# Substitutions in an antibody Fv against a Fusobacterium head decoration protein

The starting design was an antibody Fv that met the head decoration protein of Fusobacterium mainly through its VH loops. Every structure and binding effect described here was computed rather than measured.

Target sequence: MSNNVKFTNQEKQIFYGNYPLISEALVVKTAVKEGDVIGVDTSGNYGKYDEVTYTTPYAIAYEAGEVDKSCSCILTAYLMESFVLLPETADKKLKLKQELRKISLFLK

Starting design: VH: QVQLVESGAEVKKPGSSVKVSCKASGGSSGLRRVSWVRQAPGRGLEWMGRFDFILGTTNYAQNFPGRVTITADKSTSTVYMELRSLTSDDTAVYYCAREYYRGRFDVWGQGTMVTVSS VL: AIRMTQSPSTLSASVGDRVTITCRASQTIENDLAWYQQKPGKAPKLLIYDASKLQSGVPSRFSGSGSGTEFTLTISSLQPDDFATYYCQQYYLGPPYTFGQGTRLEIK

Predicted complex (target, then binder):
């Protein structure tokens, strides 16, 4: 798959630069929307990131995923922040962005 | 600015197949996904499926089991929709539409009329 | 599949009227709803996305509201150019996408 698609400034972009795009199909235990942060629980299961069960950020959903179905997820990239569904609370948003940066998901 | 230009109208016999093309023009590479949506005369809109240029994957509506194939040629920015085993119920205008953001069809082709008659 | 039902099927109105078209989903779709305008012989045109957000280039007399299962499209002061058929469309959790059956807005 080509990860080097260029876009004009008149259209919102998913990627802001050329970081190696690594993607993986993940089986999710919760329904997820495009742009959701994917977290991992203590048993290694994937689901929508939250502060209770799927507390370790892992990836960004590239597409929607149904419970117990595979969905394509972005593991590493230079992503536009507007693509990612981040918490509305400023403190939670900042904390999550810092965690994502640790796993090479760079939001701008 | 992205523009989508579809192939010309088709007249087909029942049992045959049709392949409609949709070429992105205007110079910029603003495609992420292209969906196909059809509309029978005097009827509503029916989503058929889509192609994703980033991942090379497809999704299909359940209403066309085994009858639709969507392919693309990345070098020409062209998407193709092939519908097989045509019946008169497949008479419709077939649109391609860009889906950069999930579920937003913000750029549409002009439509391709496919008429199925004996 | 998520069924989308529009009402009314046909609406007669005069230039200058305020008109409202409704759309009901068979299950919650949160705010994942778009509205399209279609004139005879033309492709649909995107008006509203995410239930209430106005697409670039669309006149401000168009507005959308609602969430969950009930949604409305409002035209605050009907213009001659607005006589068309209007469709709602859901995109909850990605494909498959479904459209309402349409509302034809006619001159009275």
């Amino acid at each position: 798959m080509s990860n080097n698609v260029k876009f004009t400034n008149q259209e919102k972009q998913i990627f802001y630069g050329n970081y190696p795009l690594i993607s993986e199909a993940l089986v999710v235990k919760t329904a997820v929307k495009e742009g959701d942060v994917i977290g991992v629980d203590t048993s290694g299961n994937y689901g929508k990131y939250d502060e209770v069960t799927y507390t370790t950020p892992y990836a960004i959903a590239y597409e929607a995923g149904e419970v117990d179905k595979s969905c394509s997820c972005i593991l590493t990239a230079y992503l536009m922040e507007s693509f990612v569904l981040l918490p509305e609370t400023a403190d939670k948003k900042l904390k999550l962005k810092q965690e994502l940066r640790k796993i090479s998901l760079f939001l701008k | 600015q992205v523009q989508l230009v579809e192939s010309g109208a088709e007249v087909k016999k029942p049992g045959s197949s049709v392949k409609v093309s949709c070429k992105a023009s205007g110079g910029s590479s603003g495609l992420r996904r292209v969906s196909w949506v059809r509309q029978a005369p005097g009827r509503g809109l029916e989503w058929m499926g889509r192609f994703d240029f980033i991942l090379g994957t497809t999704n299909y509506a359940q209403n066309f089991p085994g009858r639709v194939t969507i392919t693309a040629d990345k070098s020409t920015s062209t998407v193709y929709m092939e519908l097989r085993s045509l019946t008169s119920d497949d008479t419709a205008v077939y649109y391609c539409a860009r889906e950069y953001y999930r579920g937003r069809f913000d750029v549409w082709g002009q439509g391709t009329m496919v008429t199925v008659s004996s | 599949a998520i069924r989308m039902t529009q009402s009314p099927s046909t609406l007669s109105a005069s230039v200058g009227d305020r008109v409202t078209i409704t759309c009901r989903a068979s299950q919650t779709i949160e705010n994942d709803l778009a509205w399209y305008q279609q004139k005879p012989g033309k492709a649909p045109k995107l008006l509203i996305y995410d239930a209430s957000k106005l697409q670039s280039g669309v006149p401000s007399r168009f507005s959308g509201s609602g969430s969950g299962t009930e949604f409305t499209l409002t035209i605050s002061s009907l213009q001659p150019d607005d006589f068309a058929t209007y469709y709602c469309q859901q995109y909850y959790l990605g494909p498959p996408y479904t459209f309402g059956q349409g509302t034809r807005l006619e001159i009275k």

Numbering runs sequentially along each chain. Binder residues are marked VH or VL, and unmarked residues belong to the target.

VH R32, VH D52, VH I54 and VH L55 gathered around the target's Y62, while VH Y100 and VH Y101 hydrogen-bonded to the backbone around K12. Salt bridges joined VH R32 and VH R33 to E34, VH R98 to E11, and VL E30 and VL D32 to K33.

## VH S29G and D52A

This pair weakened predicted binding. VH S29 had made no stable contact, but VH D52 had lain against Y62 and hydrogen-bonded to it, a bond that alanine's side chain cannot make. The variant could not be placed reliably.

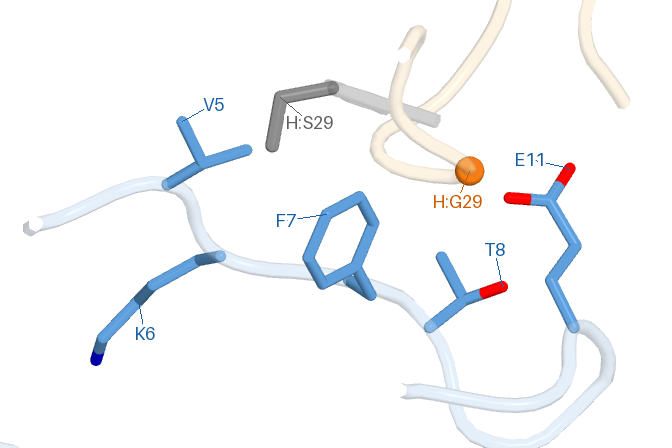
VH S29G, overlaid on the earlier pose near target F7, T8 and E11, with the old side chain gray, the new orange and target residues blue. The close-ups each come from a single predicted structure, whose polar contacts are dashed; some don't hold up in repeat predictions, and the text doesn't count them.

## VH G30P, R33N, Y101Q and R102Y

This variant's affinity was estimated to be far lower than that of the starting design, and no dependable pose emerged. Losing the charge that paired with E34 and the ring that rested on K12 may both have contributed.

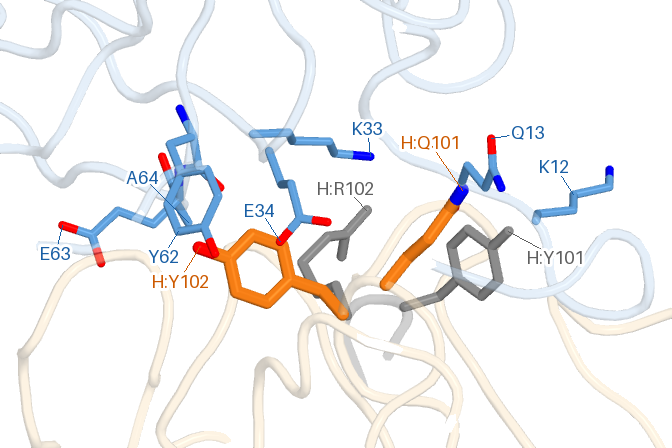
VH R102Y and Y101Q, overlaid on the earlier pose near target K12, K33 and E34.

## VH D52L and I54K

Per the model, these substitutions probably impaired recognition severely, leaving the pose uncertain. Both positions had touched Y62. Leucine cannot reproduce aspartate's hydrogen bond, and lysine brought charge to what had been a nonpolar contact.

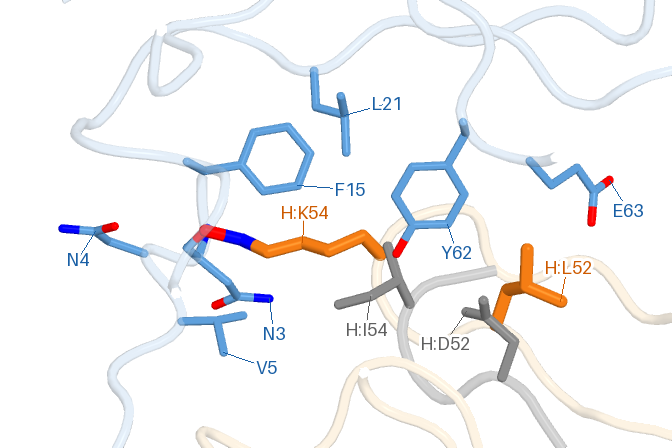
VH I54K and D52L with target F15, L21, Y62 and E63.

## VH S29F, G30S and L55F with VL L93Y

These substitutions strengthened predicted binding and were carried forward. VL L93 had only grazed the target, whereas the tyrosine lay against A31, V32, K33 and A64. VH F55 kept the Y62 contact and also reached the strand residues S23 and S72. The pose shifted, and VH Y100 gained a hydrogen bond to the Q13 backbone.

VH F29 and VH S30 made little or no contact, so broader aromatic packing seemed the likeliest explanation, although no substitution was tested alone.

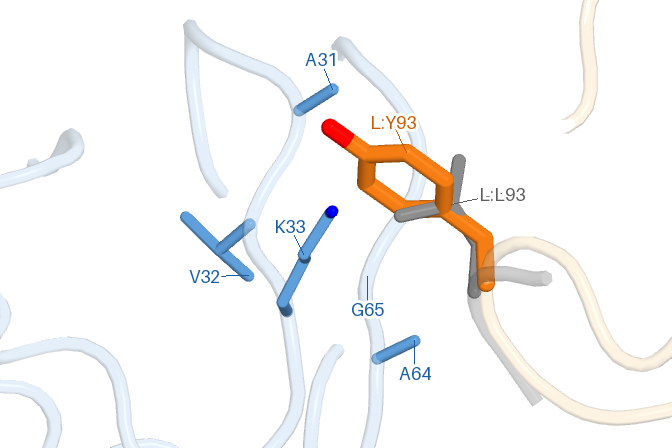
VL L93Y with target A31, V32, K33 and A64.

## VH Y101F and R102A

Affinity was estimated to be higher than that of the best design so far, and both substitutions were kept. VH Y101 had by then lost steady contact, but phenylalanine, lacking the hydroxyl, settled against the nonpolar I14 and F83. VH A102 touched E34, as the arginine had, and added a hydrogen bond to it through its own backbone.

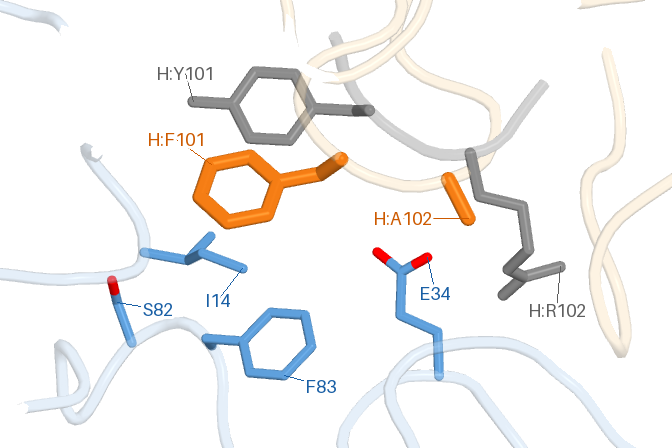
VH Y101F and R102A with target I14, E34, S82 and F83.

## VH I54N with VL Y92P

In the model, this pair probably impaired recognition greatly. VH N54 stayed against Y62 and even added a hydrogen bond. However, proline scarcely reached K33, where VL Y92 had packed, and VL Y93 also lost K33 as the pose moved. The new polar bond apparently could not compensate.

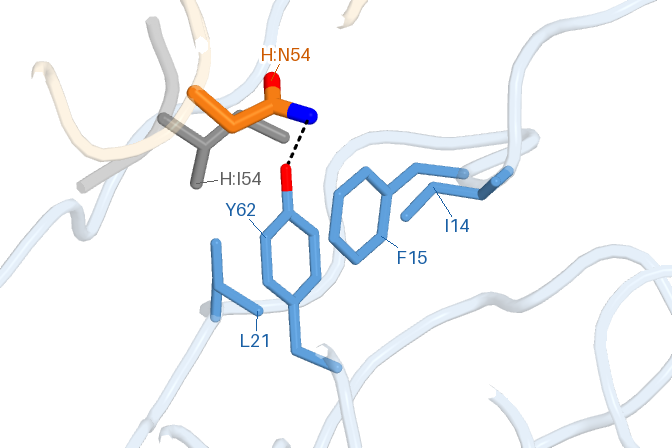
VH I54N with target I14, F15, L21 and Y62.

## VH G26Q with VL D32G

These substitutions sharply weakened predicted binding. Glycine abolished the VL D32 salt bridge to K33, while VH Q26, at a previously idle position, merely brushed E11. Added packing elsewhere, on F15 and A64, seemingly did not offset the lost charge pair.

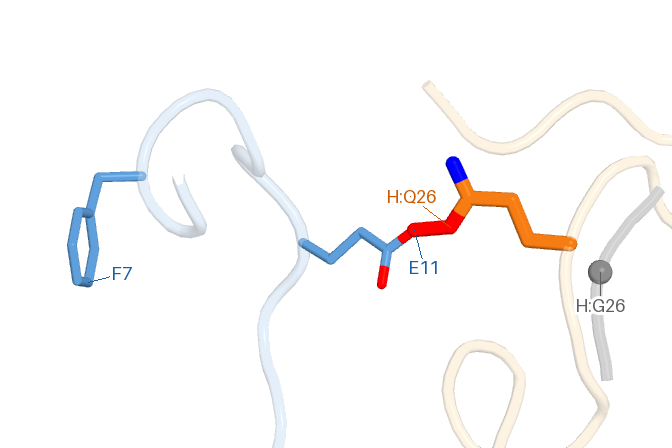
VH G26Q with target F7 and E11.

## VH S30D with VL D32F

This variant's estimated affinity fell below that of the best design so far. VH D30 lost the serine's glancing contacts with F7, E11 and K12. VL F32 lay against K33 without a salt bridge, suggesting that this lysine was better served by an opposite charge.

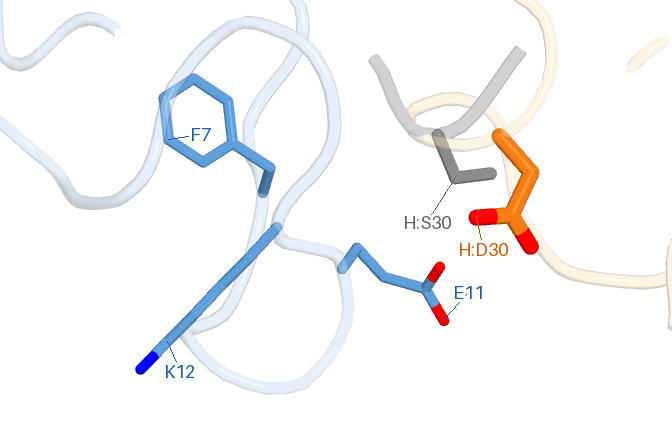
VH S30D with target F7, E11 and K12.

## VH A102V with VL E30S

Per the model, this pair probably impaired recognition. The pose shifted, but valine preserved alanine's packing and backbone hydrogen bond with E34. Serine gave up the VL E30 salt bridge to K33, the more visible loss and a plausible cause.

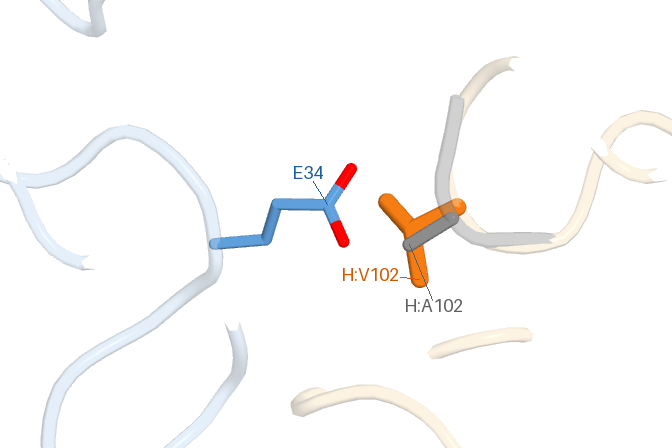
VH A102V with target E34.

## VH F101V with VL Y93L

These substitutions weakened computed binding. Valine failed to reach I14 and F83, and leucine touched A31 and E66 but left V32 and K33. The pose moved, and VH A102 lost its hydrogen bond to E34. The smaller side chains apparently could not span the surfaces the rings had covered.

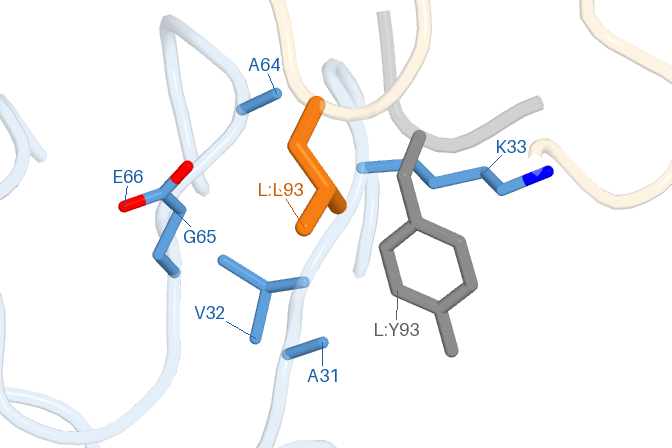
VL Y93L with target A31, V32, K33 and E66.

## VH R33Y and Y100N

This variant's affinity was estimated to exceed that of the best design so far, and it became the new best. VH Y33 hydrogen-bonded to E63, replacing the arginine's bonds to E34 and the Y62 backbone. VH N100 bonded to the K12 backbone, replacing the tyrosine's packing and backbone bonds along K12 to I14.

In the shifted pose, VH I54 reached F15, VH F55 exchanged S72 for L21, and VH D52 came near the similarly charged E63. These mixed changes did not clearly explain the gain.

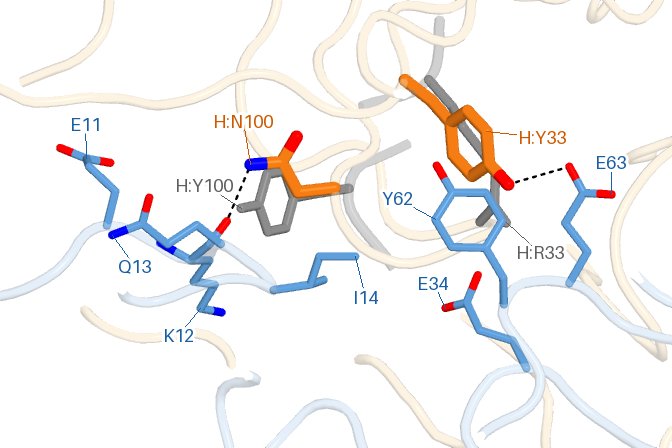
VH Y100N and R33Y with target K12, Q13, I14, E34, Y62 and E63.

## VH F55Y with VL Q55I

The model indicated that this pair probably damaged recognition badly, and it gave no reliable pose. VL Q55 had only skimmed K12, whereas VH F55 had nestled against L21, S23 and Y62, where an added hydroxyl may have been hard to accommodate.

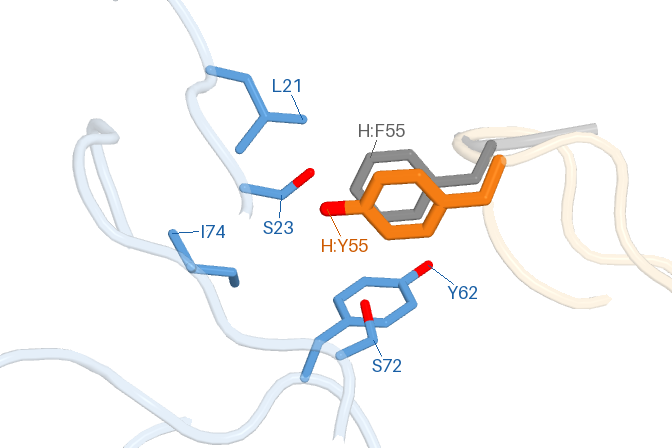
VH F55Y, overlaid on the earlier pose near target L21, S23 and Y62.

## VH Y33S, N100I and F101V with VL Y93D

Together these greatly weakened predicted binding, and the variant's placement was uncertain. They replaced the hydrogen-bond partners of E63 and K12, along with the rings covering I14, F83 and the loop from A31 to K33. No single loss could be blamed.

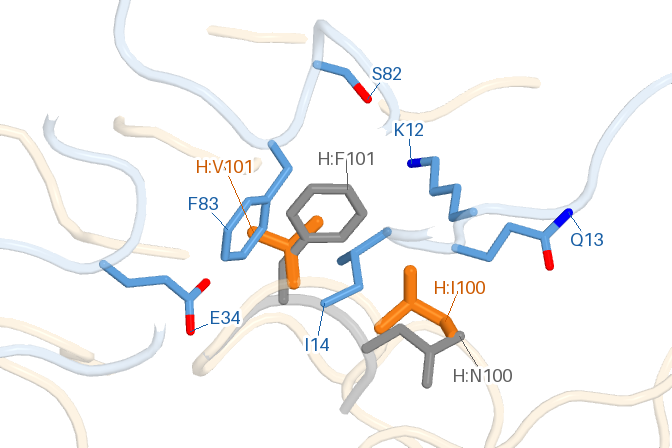
VH F101V and N100I, overlaid on the earlier pose near target K12, I14 and F83.

## VH R98K with VL D32H, Y92Q and Y93W

Estimated affinity was far below that of the best design so far, with no trustworthy pose. VH R98 had paired with E11 and VL D32 with K33, which VL Y92 only grazed. Lysine has less reach than arginine, histidine lacks aspartate's charge, and tryptophan may have been too bulky for the VL Y93 site.

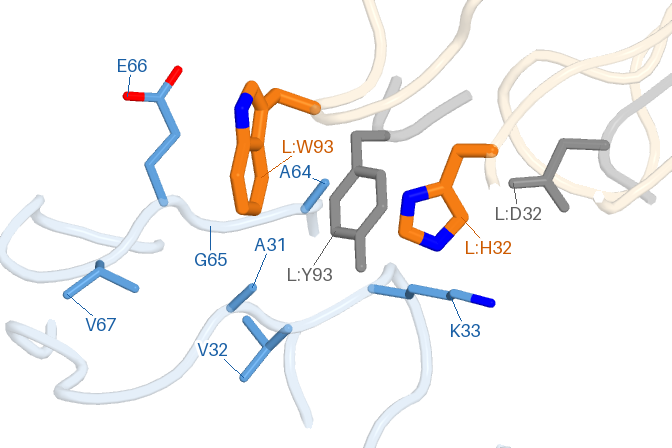
VL Y93W and D32H with target A31, V32, K33 and A64.

## VH Y33R, F55L and A102R with VL G94S

Per the model, these substitutions probably impaired recognition. VH R33 traded the E63 hydrogen bond for its former E34 salt bridge, and VL S94, like glycine, hardly touched A64. The likelier costs were that VH L55 kept Y62 but lost L21 and S23, and that VH R102 put positive charge beside K33.

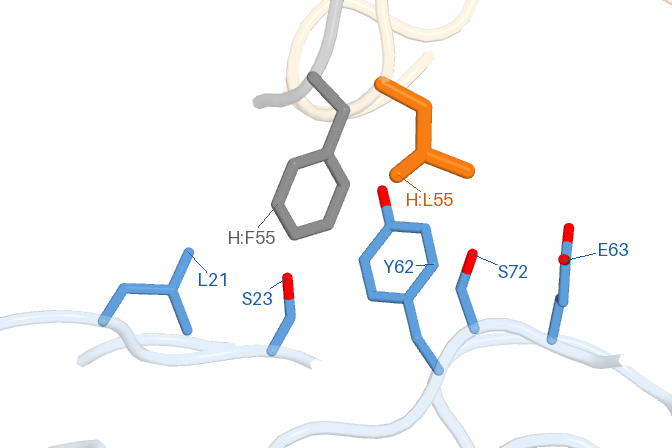
VH F55L with target L21, S23 and Y62.

## VH Y33R and N100D

This pair weakened predicted binding. VH R33 left E63 and regained E34 and the Y62 backbone, while VH D100 bonded to Q13 instead of the K12 backbone. As the pose shifted, VH F55 lost L21 and VH F101 lost I14, nonpolar contacts that may have outweighed the restored salt bridge.

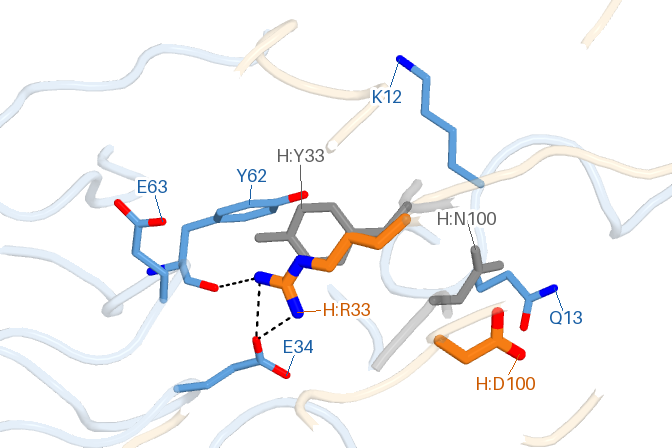
VH Y33R and N100D with target K12, Q13, E34, Y62 and E63.

## VH D52E and F101T with VL S56N and G94D

This variant's affinity was estimated to be much lower than that of the best design so far. VH E52 preserved the Y62 contacts, and VL N56 remained peripheral. Threonine lost the ring's packing on K12, I14 and F83, and the flanking hydrogen bonds from VH N100 and VH A102 disappeared, suggesting that the ring had anchored this loop. VL D94 gained packing on G65 and E66 and a bond to the E66 backbone, but sat near that residue's negative charge.

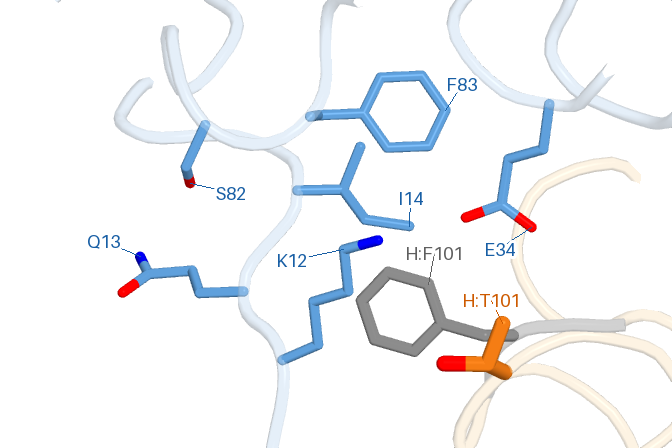
VH F101T with target K12, I14, E34 and F83.

## VH S28F and R32Y with VL Q55E and G94K

According to the model, these substitutions probably impaired recognition severely, and no convincing pose was found. VH R32 had paired with E34, hydrogen-bonded to Y62 and lain against I14, Y62 and F83, a combination that uncharged tyrosine cannot supply. The other positions had been marginal, making the arginine's loss the likeliest cause.

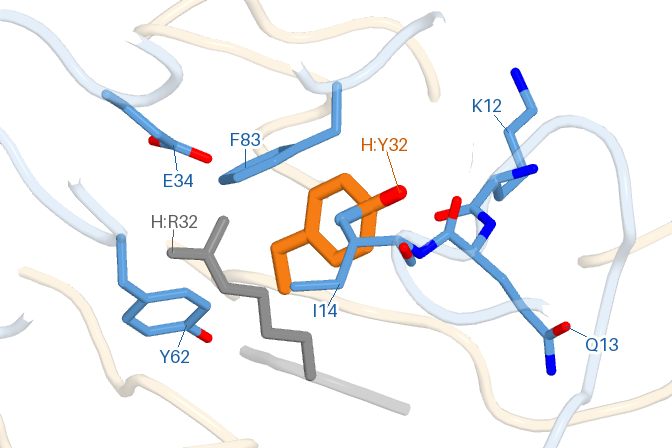
VH R32Y with target I14, E34, Y62 and F83.

## The resulting design and the target's preferences

The best design overall carried VH S29F, G30S, R33Y, L55F, Y100N, Y101F and R102A with VL L93Y. Its predicted binding was far better than the starting design's, and its interface was modelled with confidence.

Final design: VH: QVQLVESGAEVKKPGSSVKVSCKASGGSFSLRYVSWVRQAPGRGLEWMGRFDFIFGTTNYAQNFPGRVTITADKSTSTVYMELRSLTSDDTAVYYCARENFAGRFDVWGQGTMVTVSS VL: AIRMTQSPSTLSASVGDRVTITCRASQTIENDLAWYQQKPGKAPKLLIYDASKLQSGVPSRFSGSGSGTEFTLTISSLQPDDFATYYCQQYYYGPPYTFGQGTRLEIK

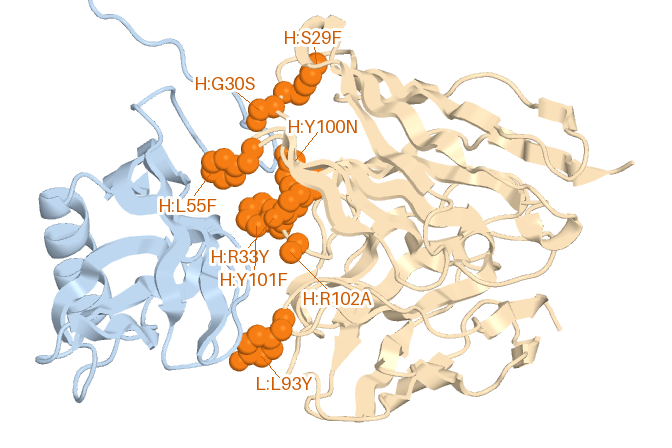
The whole final complex, with the target pale blue, the binder pale orange and side chains that differ from the start as orange spheres.

Because substitutions always came in groups, preferences at single positions remain inferences. The predictions favored aromatic packing: VH F55 against L21, S23 and Y62, VH F101 against K12, I14 and F83, and VL Y93 across A31 to K33 and A64. They also favored complementary charges, with VH R32 at E34, VH R98 at E11, and VL E30 and VL D32 at K33. Hydrogen bonds from VH Y33, VH D52, VH N100 and the backbone of the small VH A102 supported these contacts, as did nonpolar VH I54 against F15.

The predictions argued against shrinking those aromatic rings, replacing VH R32, removing the acids around K33 or placing a positive charge beside it. Even conservative changes such as VH F55Y and VL Y93W appeared only in variants predicted to bind far less well.